The target is a PIN domain-containing protein from Gammaproteobacteria: MSRHVIDTNVLIVASGEHPESPFRSENHPVEDPLEAEKVFEWLALFESGSERMVIDGDWEIPNEYSNKLTDQDYGQRVFFEKLARNQVDFVDIAWDADPAHPVKVAVLNEPLKTVVHDLADTKMIAACIKANEDAPDCKIVNACDTDWYDWETELVASGVHVHQVIHDWNTLNWEKKKAK

The starting design is a 68-residue minibinder: NISRFSDEFLLGALDILGGDYSVDEKIELMKELFKDKIARAKTKKERKRLEGAANFFLNQLLKFKAFQ

Modelled complex:
């Protein structure tokens, strides 16, 4: 049975594509409507299935979801549905105690500690690592954040694998950002 | 077992969130649920998890109230 740490951008893009979500489709970065539809379809299949979400035991991952989405947005409703169906795993991750951090930063081992420059993503990585300790079936799921490509070598070396829902589109997006 | 404990508390919170109550009633019911469950926590880890959940659900309701 597969388990997923879902990057917030997956929930955002899917919410923008859902007809009843307040989140507006023009406010997410996937401009190609066929690619955005693939993200929505992935999440809809995930919602209807038996696969599980992984979150941290301190609820910082769900707090990030709620900073971007309301309880009326499709992506947030998928999380509530997984909770109600007992399809959420809670994992305990360690937090960096430094009070100077502008966001909550999870503890990572080297080389990830040095390489991961988006401090908010540290909790997604740490949760995936922790979930894989008892069963190696957890992946991070991404739509449009290109940082996951920047870190891919170090992530794989740490046993972290990322499922790219719109791989071809996001690779092109990544190459454009590198050219600038 | 994190799953079993989370089910009991989470079902209560979800029942309040989805119930036929006003936003103000949902907020008061949610505060009451959190206070009781947190007071009964047996470990520091359990308490932290309950406090995190309480913050999450209460913030959802407070944002909705502020929008109205």
């Amino acid at each position: 049975m597969s388990r997923h740490v879902i990057d917030t951008n997956v929930l955002i893009v899917a919410s923008g594509e859902h007809p009843e979500s307040p989140f507006r489709s023009e406010n997410h970065p996937v401009e190609d409507p066929l690619e955005a539809e693939k993200v929505f379809e992935w999440l809809a299949l995930f919602e209807s299935g038996s696969e599980r979400m992984v979150i941290d035991g301190d609820w910082e991952i769900p707090n990030e979801y709620s900073n971007k989405l309301t309880d009326q947005d499709y992506g947030q409703r998928v999380f509530f549905e997984k909770l109600a169906r007992n399809q959420v795993d809670f994992v305990d991750i360690a937090w960096d105690a430094d009070p100077a951090h502008p966001v909550k930063v999870a503890v990572l081992n080297e080389p990830l500690k040095t390489v991961v420059h988006d401090l908010a993503d540290t909790k997604m990585i740490a949760a995936c690592i922790k979930a894989n300790e008892d069963a190696p079936d957890c992946k991070i799921v991404n739509a449009c954040d290109t940082d996951w490509y920047d870190w891919e070598t170090e992530l794989v070396a740490s046993g972290v694998h990322v499922h790219q829902v719109i791989h071809d589109w996001n690779t092109l997006n990544w190459e454009k950002k590198k050219a600038k | 077992n994190i799953s079993r404990f989370s089910d009991e508390f989470l079902l209560g919170a979800l029942d309040i969130l989805g119930g036929d109550y006003s936003v103000d009633e949902k907020i008061e019911l949610m505060k009451e649920l959190f206070k009781d469950k947190i007071a009964r926590a047996k470990t520091k880890k359990e308490r932290k998890r309950l406090e995190g959940a309480a913050n999450f659900f209460l913030n959802q309701l407070l944002k909705f109230k502020a929008f109205q």

The site on the target is a largely hydrophobic patch made of W59 in a loop, P62, F79, F80, L83 and A84 on helices, and F90 on a strand. Around it lie polar and acidic residues, including D58, S66, N67, T70, D71, Q76, N86 and D92. The binder faces this surface with helices 1 and 3.

All structures and binding effects here come from evaluating computer models, and none is measured. Each mutant is compared with the reference, meaning the best design so far, which is initially the starting sequence.

The first mutant combines D7R in helix 1 with F67R in helix 3. Binder D7 hydrogen-bonds to target N86 and rests against it, while F67 has no consistent partner. The predicted effect on binding is favorable, and this mutant becomes the reference. R7 hydrogen-bonds to the backbone of target A84, and R67 lies against target T70. Added positive charge may suit a site with an acidic rim, but the gain can't be assigned to either swap alone.

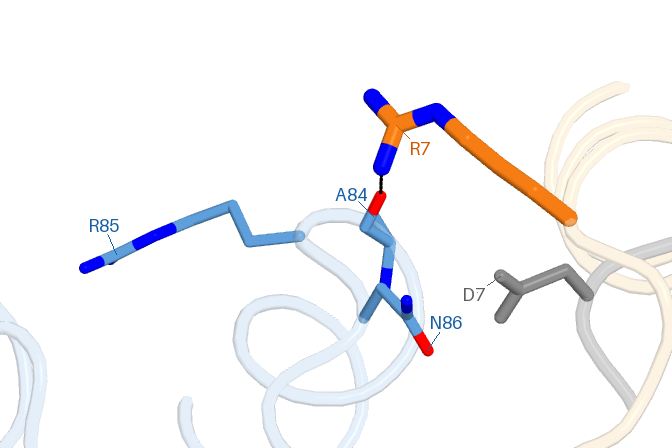
D7R beside target A84, R85 and N86, with the old side chain in gray, the new one in orange and target residues in blue. Only one of the repeated predictions is pictured each time, with dashes for its possible hydrogen bonds; the text follows the consensus of the predictions, so the two can differ.

K48Y and Q60H both sit in helix 3. K48 forms a salt bridge with target D58, and Q60 hydrogen-bonds to target S66 while touching F80. Built from the reference, this mutant is predicted to be neither a stronger nor a weaker binder, so it is set aside. Y48 only grazes D58, whereas H60 keeps the glutamine's contacts and also reaches target T70, D71 and Q76. The binder's N-terminus loses hydrogen bonds too, so gains and losses may cancel.

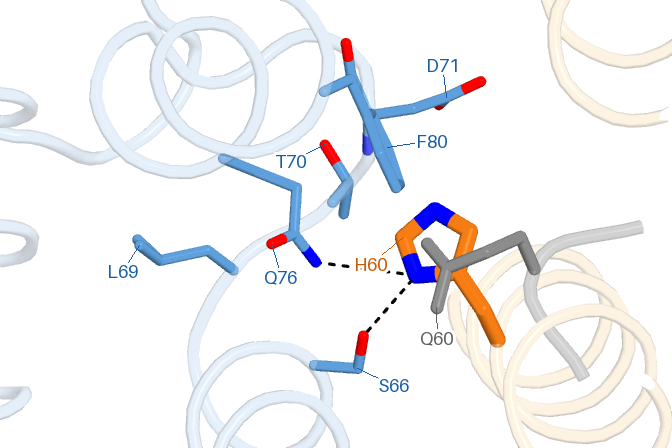
Q60H among target S66, T70, D71, Q76 and F80.

R49Y replaces a helix 3 arginine that leans on target G57 and pairs with target D92. The swap leaves predicted affinity about where it was and is not kept. Y49 touches target G57 and F90 and makes a backbone hydrogen bond with W59. Binder K48 picks up a salt bridge to D92 as K45 loses one. The new aromatic contact plausibly makes up for the lost charge pairing.

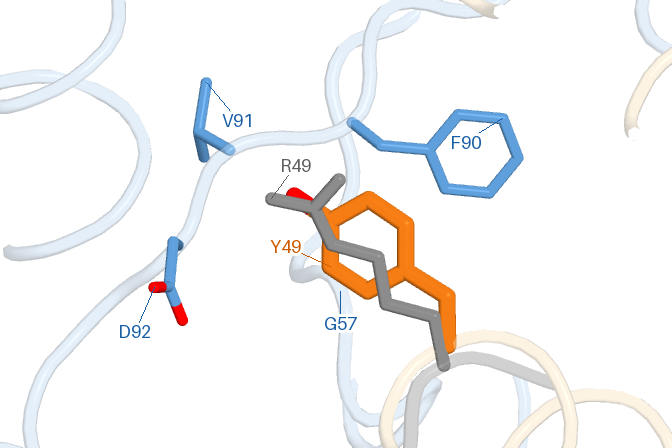
R49Y with target G57, F90, V91 and D92.

The next mutant pairs R4A in helix 1 with A53K in helix 3. Binder R4 sits near the like charge of target R52, and A53 lies against target W59. With both swaps in place, predicted binding is far weaker than for the reference, which stays. The model can't place this binder reliably, so there are no new contacts to read. Removing a repulsion ought to be harmless, which makes a long, charged lysine crowding W59 the likelier cause, though neither swap is tested alone.

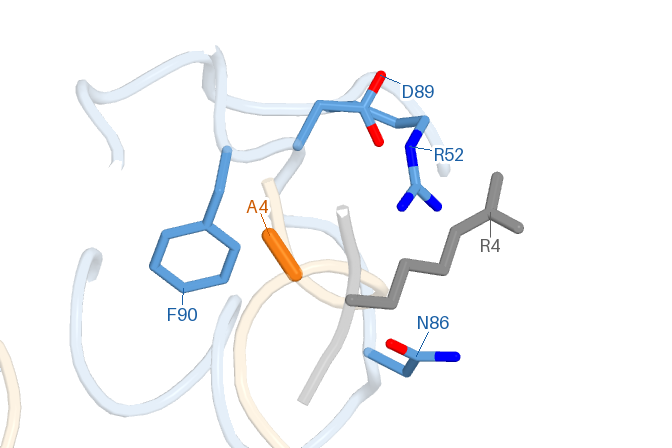
R4A, with the mutant laid onto the earlier design's pose, near target R52, N86, D89 and F90.

N1E changes the binder's first residue, a loop asparagine that hydrogen-bonds to target E133. The sequence containing it is predicted to bind about as tightly as before, and the reference keeps N1. E1 finds no lasting partner. Meanwhile binder I2 leaves target D89, and binder L10 meets target F90. A hydrogen bond at an exposed chain end is probably worth little, since water can replace it.

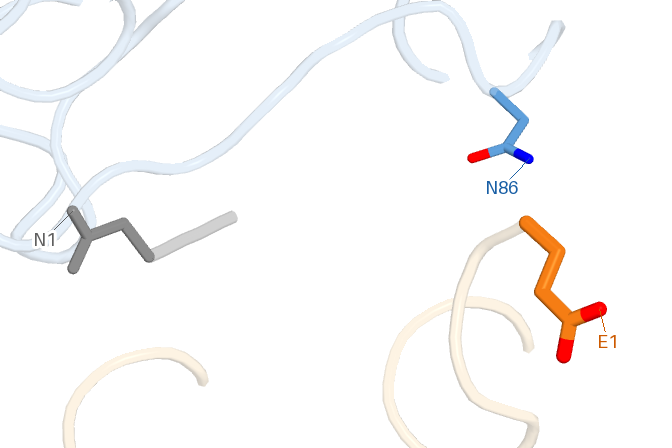
N1E and target N86, with the old binder laid onto the new pose.

F56S is in helix 3, where the phenylalanine sits among target W59, P62, F79 and F80. The computed effect on binding is strongly unfavorable, and the swap is dropped. No dependable bound arrangement emerges for this mutant. Serine is small and polar, so it presumably leaves the space between those hydrophobic rings unfilled. As a single swap, it is good evidence that position 56 anchors the modelled interface.

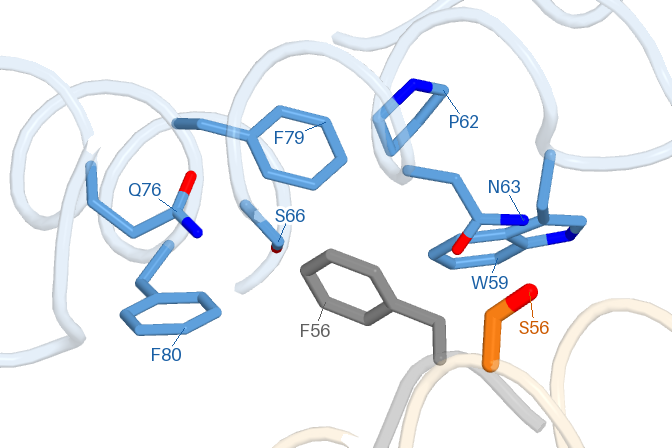
F56S, with the mutant laid onto the earlier design's pose, among target W59, P62, F79 and F80.

R7M returns to helix 1, where the arginine hydrogen-bonds to the backbone of target A84. Made from the reference, this mutant comes out as neither stronger nor weaker in predicted binding, so R7 stays. M7 gives up the hydrogen bond and rests against target A84 and N86. Apparently a long neutral side chain can stand in here, and the positive charge is not essential.

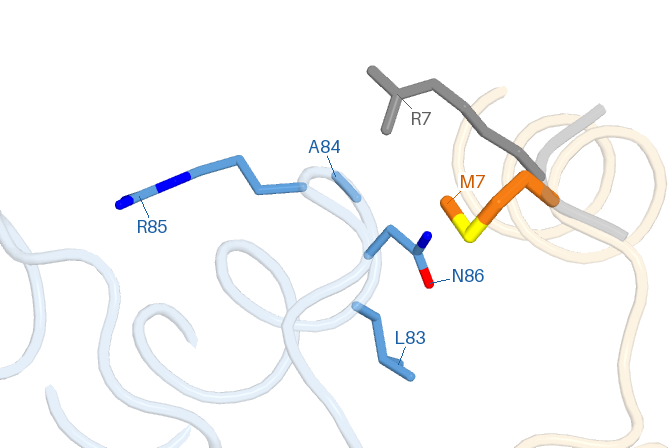
R7M next to target L83, A84, R85 and N86.

Q60I replaces the helix 3 glutamine that hydrogen-bonds to target S66 and touches F80. The swap boosts predicted affinity and joins the reference. I60 sits against target F80 and D71, and binder K63 gains a hydrogen bond to target N67. A compact nonpolar side chain likely covers F80 well enough to outweigh the lost bond to S66. The earlier histidine, tested alongside K48Y, reaches more residues with no net gain, so the kind of contact may matter more than the number.

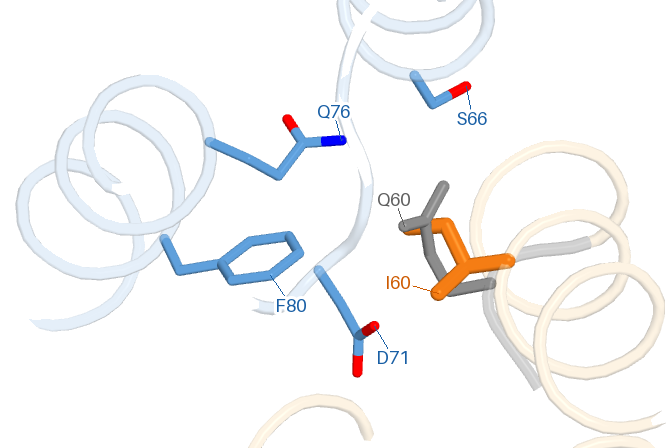
Q60I with target S66, D71, Q76 and F80.

F5N changes a helix 1 phenylalanine that contacts target W59 and F90. With N5 in place, predicted binding is far stronger than for the reference, and the swap is carried forward. N5 itself has no persistent contact with the target, and binder S3 loses its hydrogen bonds to target F90. In exchange, binder I2 settles on F90, K48 forms a salt bridge with target D58, and R49 makes a backbone hydrogen bond with target W59. Removing the ring may let the binder seat better, though these contacts don't fully explain so large a gain.

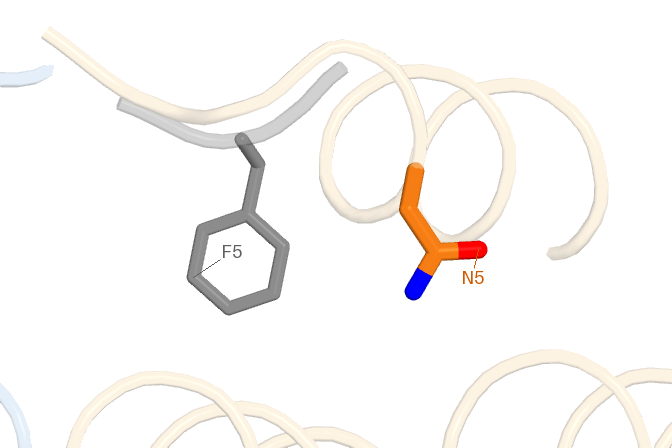
F5N, with the old binder laid onto the new pose and no target residue near enough to draw.

R7L in helix 1 comes together with G52M, A53L and R67Q in helix 3. In the reference, R7 touches target N86, G52 skims target D58 and W59, A53 lies against W59, and R67 just reaches target T70. This sequence is predicted to bind far more loosely, and none of its swaps is kept. L7 touches target A84, M52 presses on D58 and W59, L53 stays on W59, and Q67 has no regular partner. Binder R49 loses its hold on target G57 and W59, and L14 comes off target L83. Extra bulk at 52 and 53 may push helix 3 away from the W59 loop, but the loss of both arginines could also contribute.

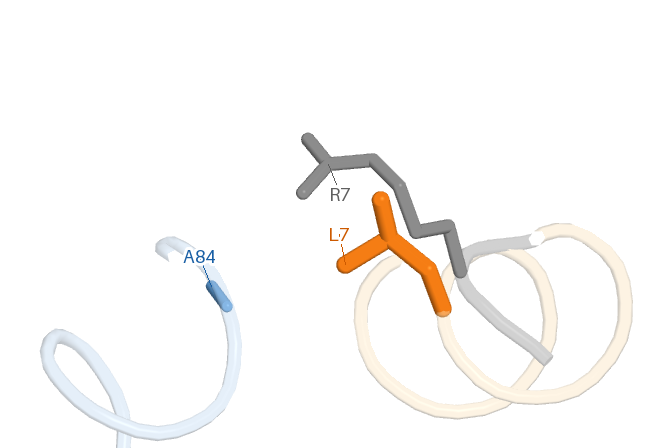
R7L beside target A84, with the old binder laid onto the new pose.

Another mutant combines F9A in helix 1 with R49F, F56Y and F64M in helix 3. Neither F9 nor F64 has a stable target contact. R49 engages target G57, W59 and D92, and F56 sits among target W59, P62, F79 and F80. The predicted effect is favorable, and all four swaps enter the reference.

F49 gives up the D92 salt bridge, keeps the backbone bond with W59, and lies across target G57, W59 and F90. Y56 retains the ring contacts, touches target S66 and hydrogen-bonds to target Q76. A9 stays out of the interface, and M64 only brushes target D71. Broader aromatic packing and the new hydrogen bond are both plausible contributors, but this mutant doesn't separate the swaps.

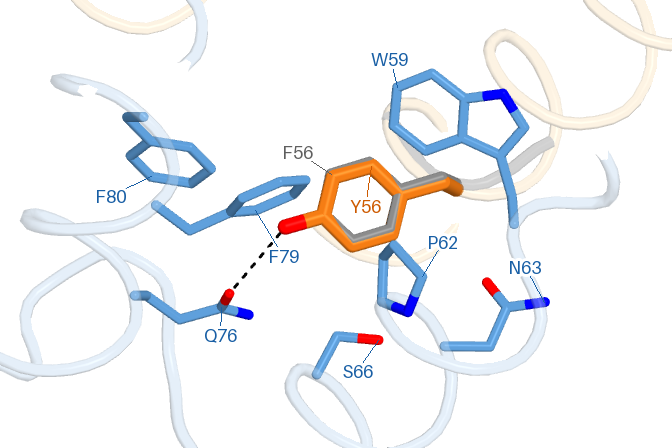
F56Y among target W59, P62, S66, Q76, F79 and F80.

R7S and Y56Q change one position on each contacting helix. R7 now hydrogen-bonds to the backbone of target L83 and A84 and touches N86, while Y56 fills the aromatic cluster and bonds to target Q76. Together the swaps compromise predicted affinity, so the reference stands. S7 has no consistent contact. Q56 touches target W59 and P62 and hydrogen-bonds to the backbone of P62 and N63, but no longer reaches F79 or F80. Binder F57 also loses W59. Given F56S, the missing ring is the likelier cause, although S7 may share the blame.

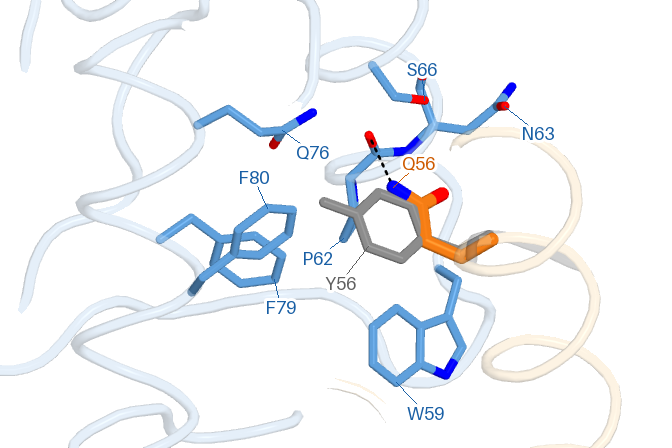
Y56Q with target W59, P62, N63, Q76, F79 and F80.

I2V shortens a residue in the binder's N-terminal loop that rests on target F90. With valine there, modelled binding is about the same as for the reference, and I2 is retained. V2 still reaches F90, which suggests that the extra carbon of isoleucine adds little.

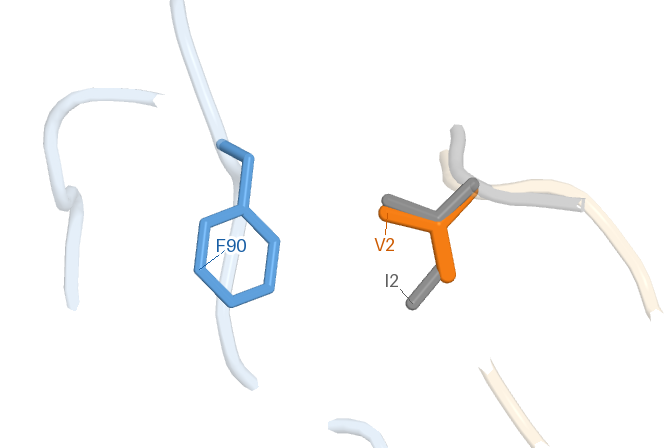
I2V against target F90.

G52S and Y56F lie a turn apart on helix 3. G52 lightly contacts target D58 and W59, and Y56 touches the aromatic cluster and target S66 while bonding to Q76. The sequence containing both is expected to bind with essentially unchanged tightness and is not adopted. S52 fits against D58 and W59. F56 keeps target W59, P62, F79 and F80 but loses S66 and Q76, and binder F49 loses its backbone bond with W59. The ring at 56 seems to matter more than its hydroxyl, unless the serine is masking a loss.

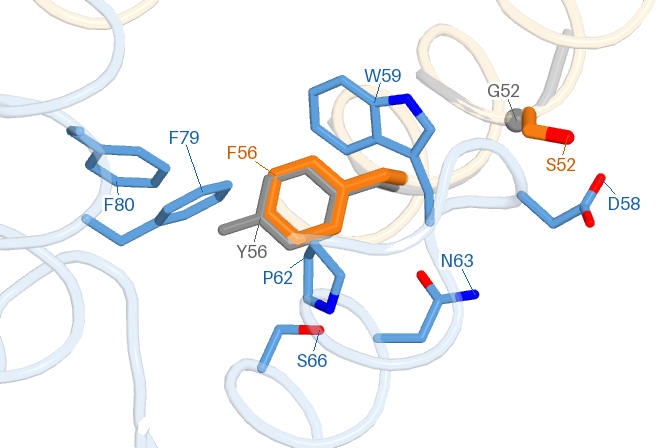
Y56F and G52S with target D58, W59, P62, S66, F79 and F80.

L14V alters a helix 1 leucine that spans target F80, L83 and A84. The prediction shows no appreciable effect on binding, so L14 stays. V14 holds on to F80 and L83 but loses A84, while binder M64 settles against target D71. A smaller hydrophobic residue appears to cover the important part of this surface.

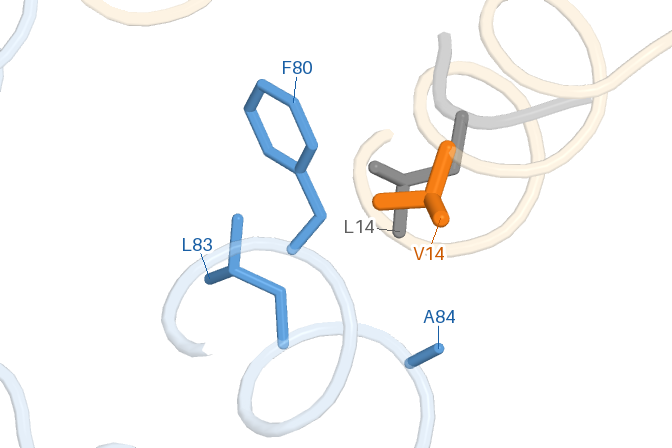
L14V facing target F80, L83 and A84.

K63R replaces a helix 3 lysine that hydrogen-bonds to target N67 and the backbone of target S66. Built on the reference, the mutant is computed to be neither the stronger nor the weaker binder, and K63 remains. R63 keeps those bonds and adds another to S66. Either basic side chain seems adequate, perhaps because an extra bond near solvent earns little.

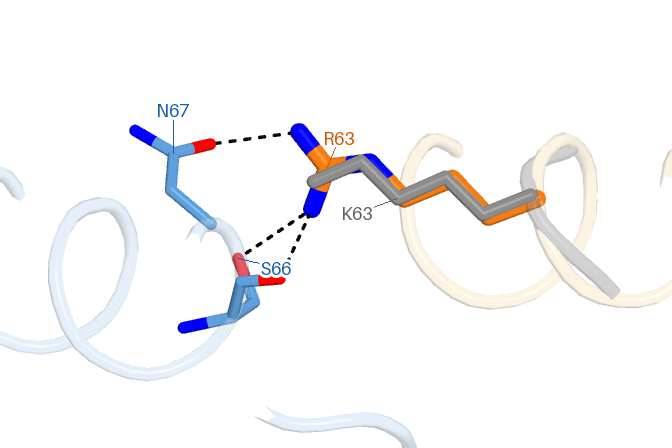
K63R beside target S66 and N67.

The best design overall carries F5N, D7R, F9A, R49F, F56Y, Q60I, F64M and F67R. It is predicted to bind far better than the start, and its interface is modelled with confidence.

Its sequence is: NISRNSREALLGALDILGGDYSVDEKIELMKELFKDKIARAKTKKERKFLEGAANYFLNILLKMKARQ

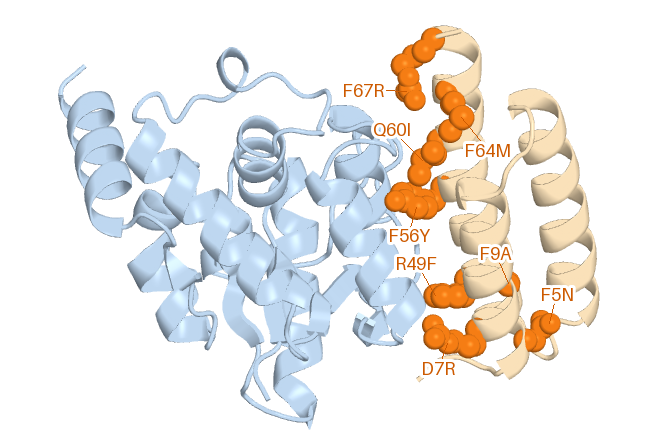
The whole final complex, with the target in pale blue, the binder in pale orange and the side chains that differ from the start as orange spheres.

For this target, the predictions favor a hydrophobic face built around an aromatic ring at binder position 56, either tyrosine or phenylalanine, seated among target W59, P62, F79 and F80. Binder L10, F49, A53 and F57 surround W59, while L14, L17 and I60 cover F80. Isoleucine is preferred to glutamine at 60, and valine is tolerated at 2 and 14. More hydrophobic surface is not always favored, since asparagine does far better than phenylalanine at 5.

At the rim, the favored design pairs binder K45 and R67 with target D92 and D71, and uses R7 and K63 for hydrogen bonds. There is latitude here, with methionine accepted at 7 and arginine at 63. The main thing to avoid is trading the ring at 56 for a polar, nonaromatic side chain. Bulky or charged residues at 52 and 53, close against target W59, also look risky, although that warning rests on mutants with several swaps.